Designing a minibinder against a Streptomyces LuxR family regulator

How can a small protein hold a surface that mixes greasy and polar chemistry? This site on a LuxR family transcriptional regulator from Streptomyces sets leucine, isoleucine and alanine beside asparagine, glutamine, arginine and histidine. A 92-residue minibinder meets it mainly with two helices. All structures and outcomes here are computed predictions, unverified by measurement.

Target sequence: MTAHPAPSLPTFTAREQELLGHLTQGATDRAIARRMALSPHTVDTYLRRLRHKTGTANRIQLAIVAHTALHSP

Starting binder: PPSGERLVRLKDKNRTLDLRFRNGKIISLELTDKKGNTVHLELEGEPPPRRNGELSVREQLNIAAKHIRNARTPEEIDEVIDTFAAIVARAQ

A model of the two together, with the target as the first chain:
Amino acid sequence: MTAHPAPSLPTFTAREQELLGHLTQGATDRAIARRMALSPHTVDTYLRRLRHKTGTANRIQLAIVAHTALHSP
Amino acid sequence: PPSGERLVRLKDKNRTLDLRFRNGKIISLELTDKKGNTVHLELEGEPPPRRNGELSVREQLNIAAKHIRNARTPEEIDEVIDTFAAIVARAQ
């Protein structure tokens, strides 16, 4: 039996929430960098840290998890 | 296209993902593994209600679908197929 801990939704900073909002809309890393006035390296660092924080394997799975977190009451 | 339906096929080394869209929303999915095992989901119709605030299967698939057009490299295509496969597996 593979144990998948049900992640409690992590707390996201305001900047993380902004980035995740773009991601859930399907934005590319380049679009995120442009919209947030960040370097591509900084966006990559955010995405890597957020994937680790959420336990997701890729940016698309991160978008799905983030959608739930951003639209929770 | 004359019907407003879009057909999308994605393939990686081990799998084929066939998607049908109407008006920008997924209406059916077929995932075939390298052994020929196929899962088909018909997604038109009334979606099941959310459970515990979780997104429905259809909602998750539509979020994932927003990333299809930007998947260009074999790695990016594999990530898309992995994501669809994971959603399908959890739905079964």

Each mutant carries one replacement in the binder and is compared with the incumbent, the best design so far.

Problem: Binder Ile87, in the second helix, grazes target Ile64. Does changing isoleucine 87 to methionine make the binder stick better?

Solution: No, predicted binding is worse. Methionine packs more fully against target Ile64, but its flexibility may cost more than that contact returns.

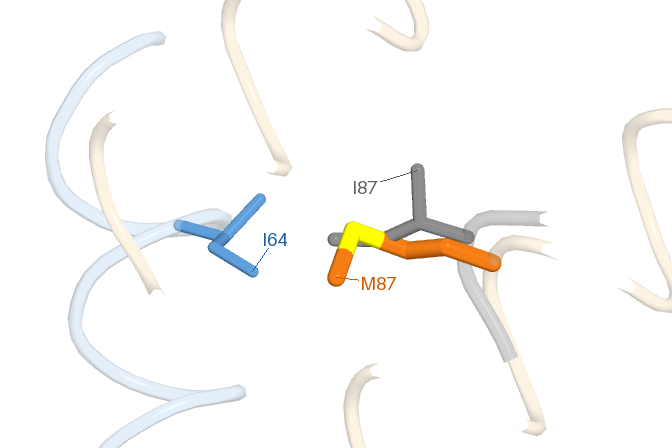
Isoleucine 87 to methionine beside target Ile64, with the old side chain gray, the new one orange and target residues blue. In every panel, a dashed line is a polar contact in that particular model; only those that persist from model to model count as bonds in the text.

Problem: Binder Glu79, in the second helix, rests against target Asn58. Is it correct that changing glutamate 79 to tryptophan outperforms the incumbent?

Solution: Incorrect; it is predicted to underperform badly. Tryptophan keeps the contact and adds a hydrogen bond from its backbone to Asn58, but the large ring probably suits this polar loop poorly.

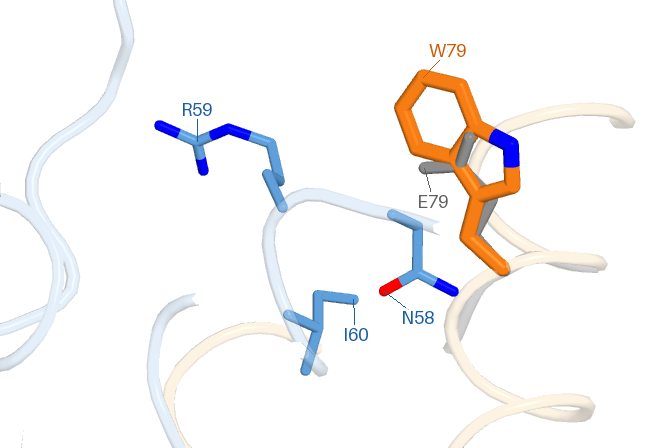
Glutamate 79 to tryptophan, with target Asn58, Arg59 and Ile60.

Problem: Binder Ala64, in the first helix, brushes target Ile60 and Ile64. Were we to change alanine 64 to glutamine, how would the binder fare?

Solution: Likely far worse. The model finds no reliable bound arrangement, perhaps because a longer, polar side chain cannot fit beside these greasy residues.

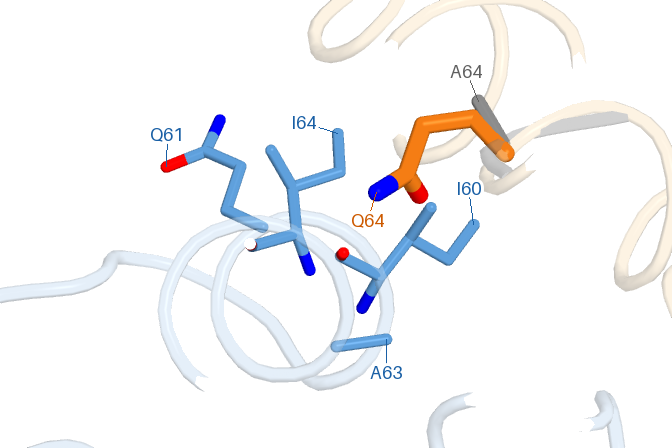
Alanine 64 to glutamine, laid onto the earlier design's pose, with target Ile60, Gln61, Ala63 and Ile64.

Problem: Binder Gln60, in the first helix, lies against target Ile64. Is changing glutamine 60 to tyrosine a help, a hindrance or neither?

Solution: A large hindrance, by prediction. The binder's placement becomes uncertain. A rigid ring may be unable to settle where slender glutamine does.

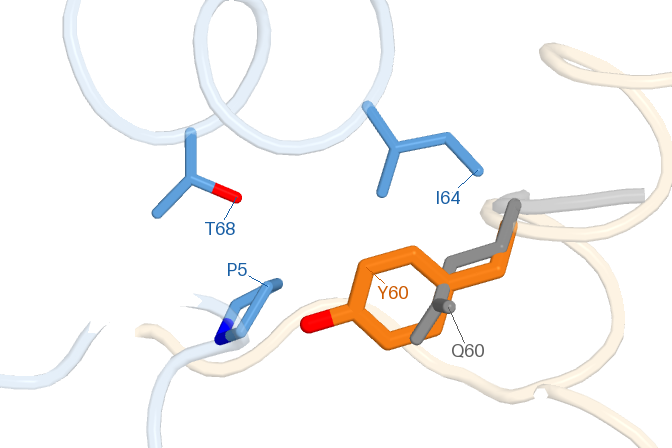
Glutamine 60 to tyrosine, with target Pro5, Ile64 and Thr68.

Problem: Binder Glu79 leans on target Asn58. Does changing glutamate 79 to aspartate undermine what the incumbent does well?

Solution: No, it is predicted to build on it, and this mutant becomes the incumbent. Aspartate meets the same Asn58, so the contacts do not explain the gain. A shorter side chain may have less freedom to lose on binding.

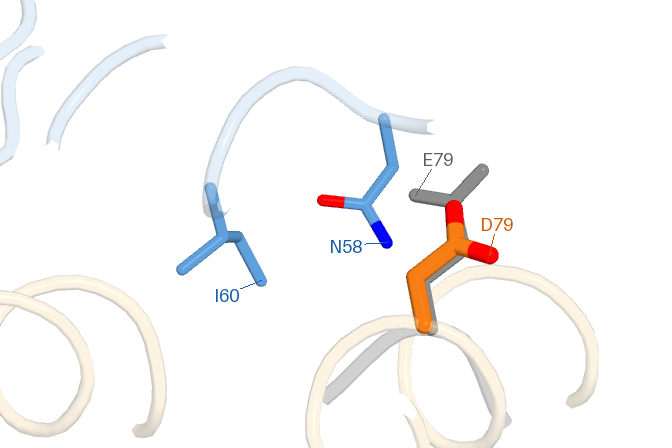
Glutamate 79 to aspartate, with target Asn58 and Ile60.

Problem: Binder Val80, in the second helix, presses on target Ile60. Would changing valine 80 to histidine hurt the binder's grip?

Solution: Yes, modelled binding weakens sharply. Histidine still reaches Ile60, but a larger, polar ring is probably a poor partner for that hydrocarbon side chain.

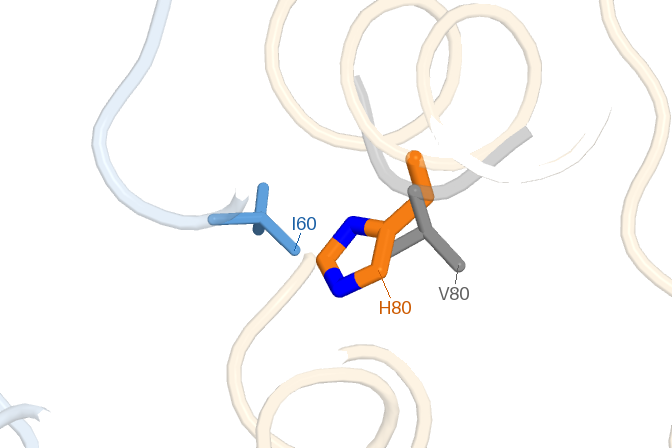
Valine 80 to histidine, with target Ile60.

Problem: Binder Thr83, in the second helix, hydrogen bonds to target Asn58 and nestles against Ile60 and Gln61. Does changing threonine 83 to isoleucine improve binding?

Solution: No, predicted binding is far worse, and no dependable pose emerges. Isoleucine lacks the hydroxyl that bonds to Asn58 and is also bulkier; either difference could matter.

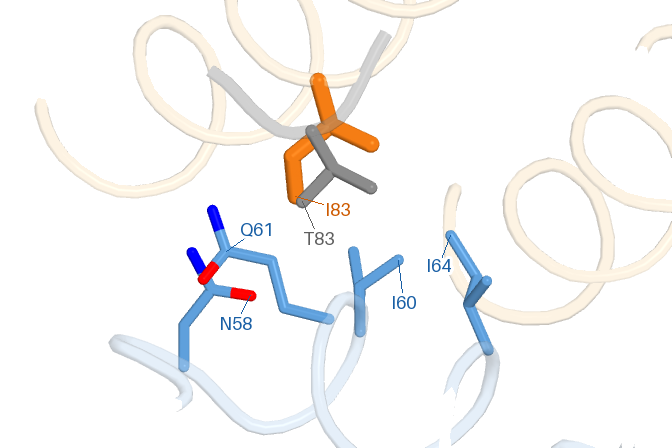
Threonine 83 to isoleucine, with target Asn58, Ile60, Gln61 and Ile64.

Problem: Binder Asp79 sits against target Asn58. Is it correct that changing aspartate 79 to glycine beats the incumbent?

Solution: Incorrect; it is predicted to fall far behind. Glycine makes no lasting target contact, and binder Thr83 loses touch with target Gln61. Removing the side chain probably leaves Asn58 unsupported and may loosen the helix.

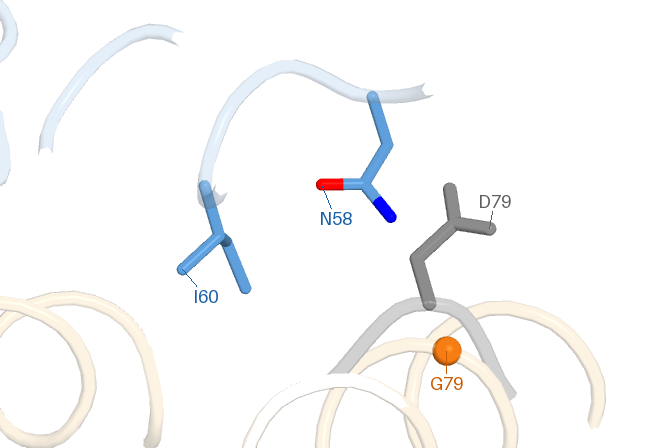
Aspartate 79 to glycine, with target Asn58 and Ile60.

Problem: Binder Ile63, in the first helix, fits against target Ala63, Ile64 and His67. Were we to change isoleucine 63 to asparagine, how would the binder fare?

Solution: Likely much worse. The model cannot place the binder with confidence. An amide probably matches this largely nonpolar patch poorly in both shape and chemistry.

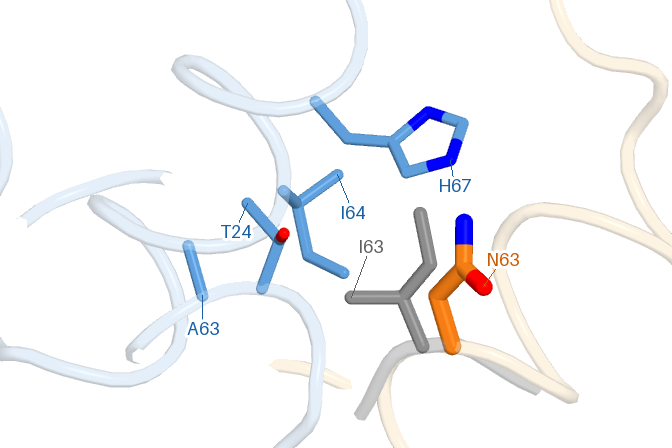
Isoleucine 63 to asparagine, with target Thr24, Ala63, Ile64 and His67.

Problem: Binder Lys66, in the first helix, lies along target Gln25. What is the verdict on changing lysine 66 to glutamate: help, hindrance or neither?

Solution: A predicted hindrance. Glutamate only skims target Gly26, while binder His67 loses its packing against target Leu23 and Gly26 and its hydrogen bond to the Leu23 backbone. Lysine's reach or charge may help keep this edge seated.

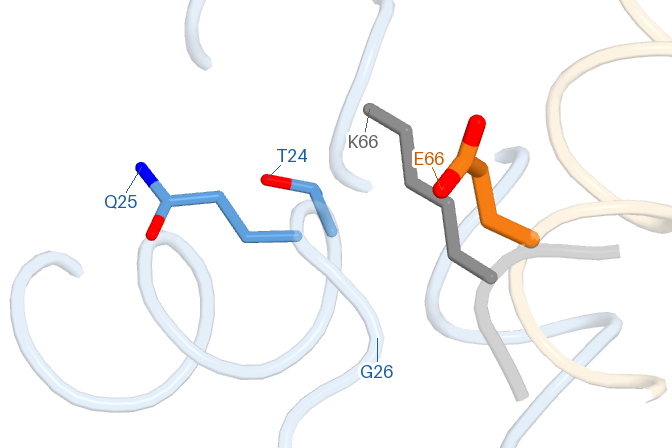
Lysine 66 to glutamate, with target Thr24, Gln25 and Gly26.

Problem: Binder Ile63 covers target Ala63, Ile64 and His67. Does changing isoleucine 63 to threonine undermine the incumbent?

Solution: No, it is predicted to keep pace, and isoleucine stays. Threonine packs against target Ala63 and Ile64 and hydrogen bonds to target His67, while the binder's own His67 gains contact with target Ala63. Unlike asparagine, threonine branches next to the backbone as isoleucine does, which may preserve the fit.

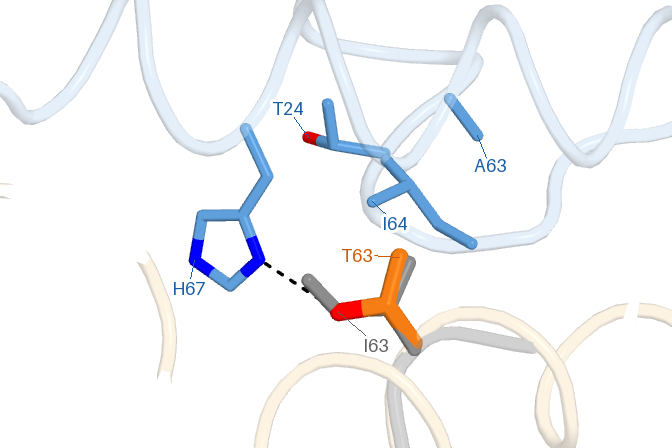
Isoleucine 63 to threonine, with target Thr24, Ala63, Ile64 and His67.

Problem: Binder Ala64 makes light contact with target Ile60 and Ile64. Would changing alanine 64 to arginine hurt the grip?

Solution: Yes, it is expected to weaken binding greatly. As with glutamine, no convincing pose appears, suggesting too little room here for a long, polar side chain.

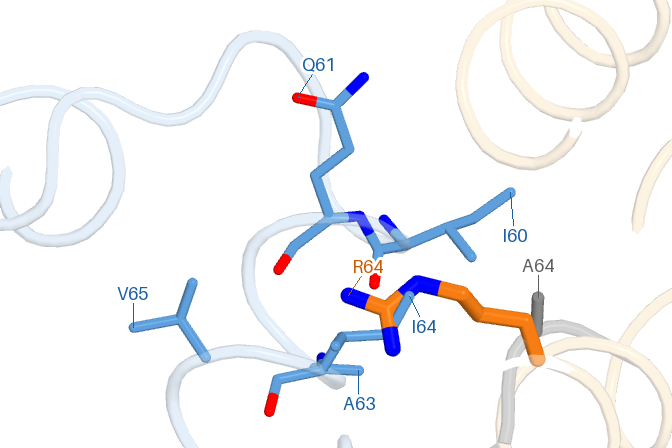
Alanine 64 to arginine, laid onto the earlier design's pose, with target Ile60, Gln61, Ala63, Ile64 and Val65.

Problem: Binder Ile87 just reaches target Ile64. Does changing isoleucine 87 to arginine make the binder stick better?

Solution: No, computed binding is worse. Arginine only brushes target Gln61 and Ile64. Together with methionine, it suggests that this position prefers a compact, branched side chain to a long, flexible one.

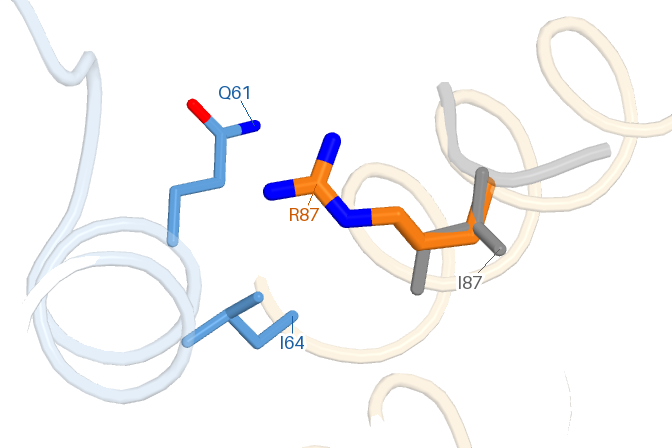
Isoleucine 87 to arginine, with target Gln61 and Ile64.

Problem: Binder Asp79 contacts target Asn58. Is it correct that changing aspartate 79 to isoleucine outperforms the incumbent?

Solution: Incorrect; predicted performance is on par, and aspartate stays. Isoleucine meets target Asn58 and Ile60, though binder Thr83 loses contact with target Gln61. Compact size seems to matter more than charge here, since glutamate, tryptophan and glycine all do less well.

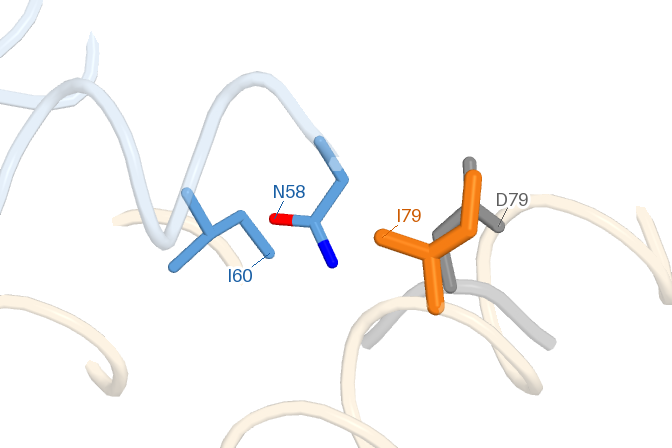
Aspartate 79 to isoleucine, with target Asn58 and Ile60.

Problem: Binder His67, in the first helix, touches target Leu23, Gly26 and Ile60 and hydrogen bonds to Arg59 and the Leu23 backbone. Were we to change histidine 67 to phenylalanine, how would the binder fare?

Solution: Likely better, and this mutant becomes the incumbent, keeping Asp79. Phenylalanine gives up the hydrogen bonds but packs against target Leu23, Gly26, Ile60 and now Ala63. Burying a nonpolar ring in this greasy pocket probably outweighs the lost bonds.

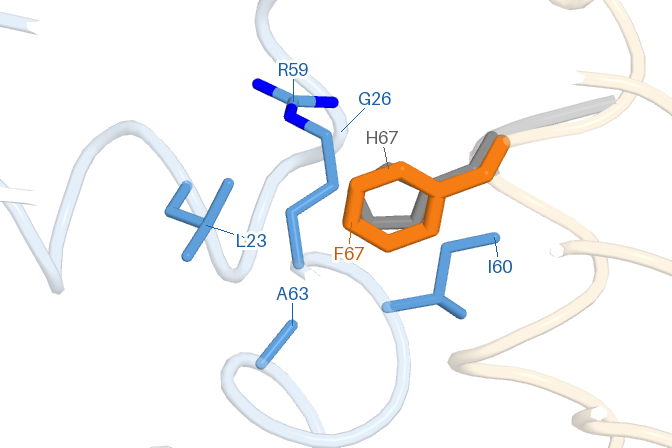
Histidine 67 to phenylalanine, with target Leu23, Gly26, Arg59, Ile60 and Ala63.

Problem: Binder Lys25, in the third strand, has no persistent target contact. Is changing lysine 25 to arginine a help, a hindrance or neither?

Solution: Neither, by prediction, so lysine stays. Arginine keeps the charge and likewise remains clear of the target.

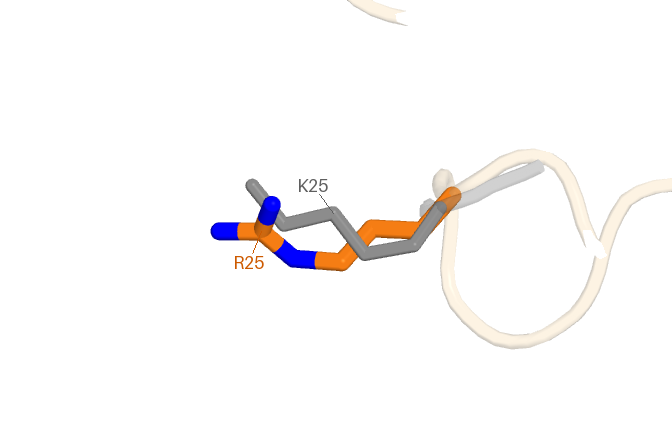
Lysine 25 to arginine, with no target residue close enough to draw.

Problem: Binder Ala86, in the second helix, makes no steady contact with the target. Does changing alanine 86 to glutamate undermine the incumbent?

Solution: No, it is expected to keep pace, and alanine stays. Glutamate hydrogen bonds to target Gln61, but at the rim such a bond may merely replace one with water.

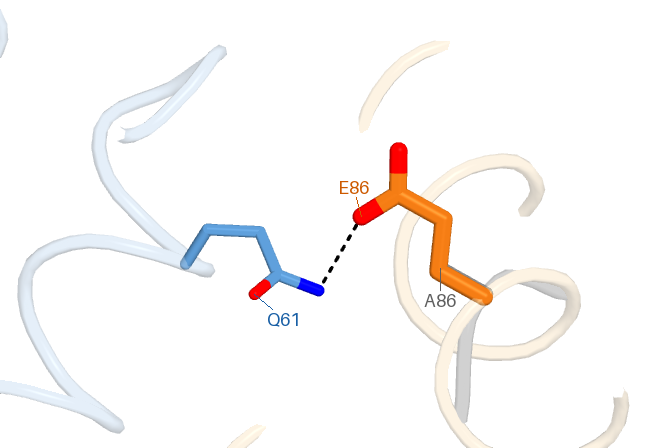
Alanine 86 to glutamate, with target Gln61.

Problem: Binder Asp82, in the second helix, skims target Asn58 and Gln61. Would changing aspartate 82 to histidine hurt the grip?

Solution: No, predicted binding holds steady, and aspartate stays. Histidine touches the same residues just as lightly, probably too lightly for its chemistry to matter.

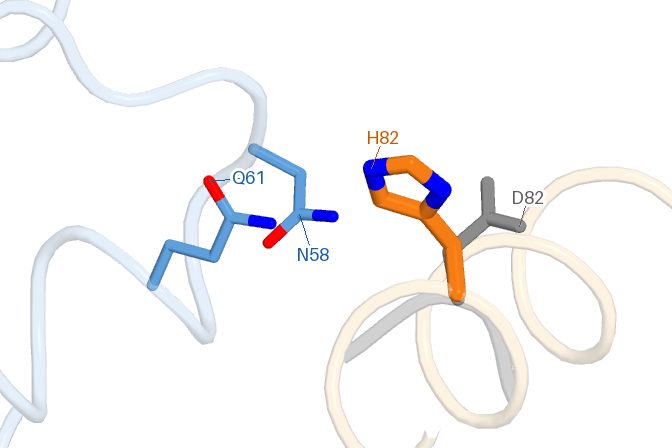
Aspartate 82 to histidine, with target Asn58 and Gln61.

Problem: Binder Glu46 lies in a loop with no regular target contact. Does changing glutamate 46 to alanine make the binder stick better?

Solution: No, modelled binding stays roughly where it was, and glutamate stays. Alanine makes no lasting contact either, so the target probably senses little difference.

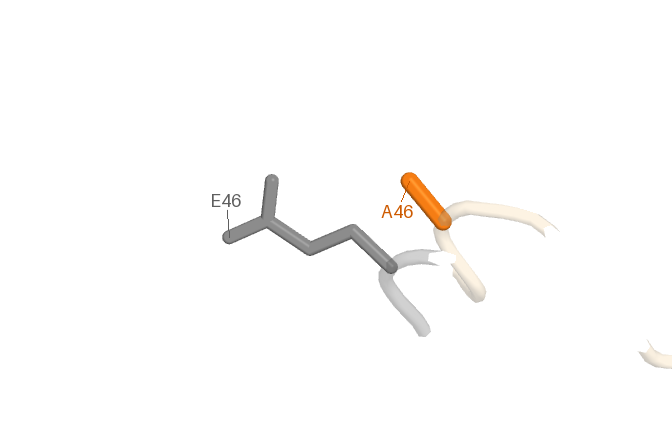
Glutamate 46 to alanine, with no target residue close enough to draw.

The best design overall carries glutamate 79 to aspartate and histidine 67 to phenylalanine. It is predicted to bind better than the starting binder, and its interface is modelled with confidence.

Final binder: PPSGERLVRLKDKNRTLDLRFRNGKIISLELTDKKGNTVHLELEGEPPPRRNGELSVREQLNIAAKFIRNARTPEEIDDVIDTFAAIVARAQ

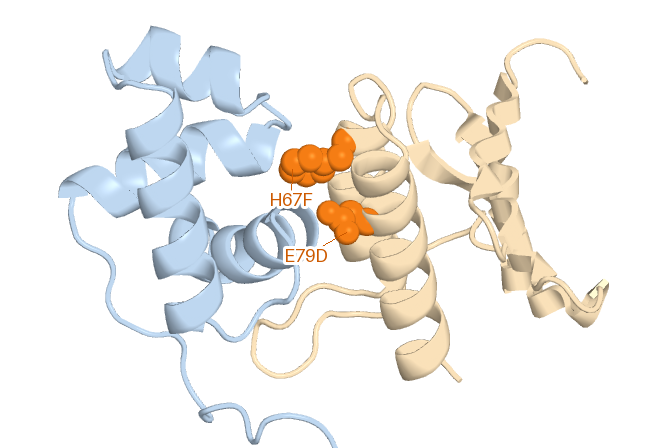
The final complex, with the target pale blue, the binder pale orange and the side chains that differ from the start as orange spheres.

What does this target want from a binder? On the binder's first helix, the predictions favor phenylalanine at 67, filling the pocket formed by target Leu23, Gly26, Ile60 and Ala63. They favor branched isoleucine or threonine at binder position 63, small alanine at 64, slender glutamine at 60 and lysine at 66. Binder Leu55 and Asn70 also touch target His67 and Thr28, respectively, but remain untested.

On the second helix, they favor compact aspartate or isoleucine at 79 against target Asn58, nonpolar valine at 80 against target Ile60, threonine at 83 with its hydrogen bond to target Asn58, and isoleucine at 87.

They disfavor bulky rings at binder positions 60, 79 and 80, long side chains at 64 and 87, asparagine at 63, glutamate at 66, glycine at 79 and isoleucine at 83. The replacements tried at 25, 46, 82 and 86 make little predicted difference. Overall, a close fit around target Ile60 and Ile64, with Asn58 held at the edge, appears to count for more than extra hydrogen bonds.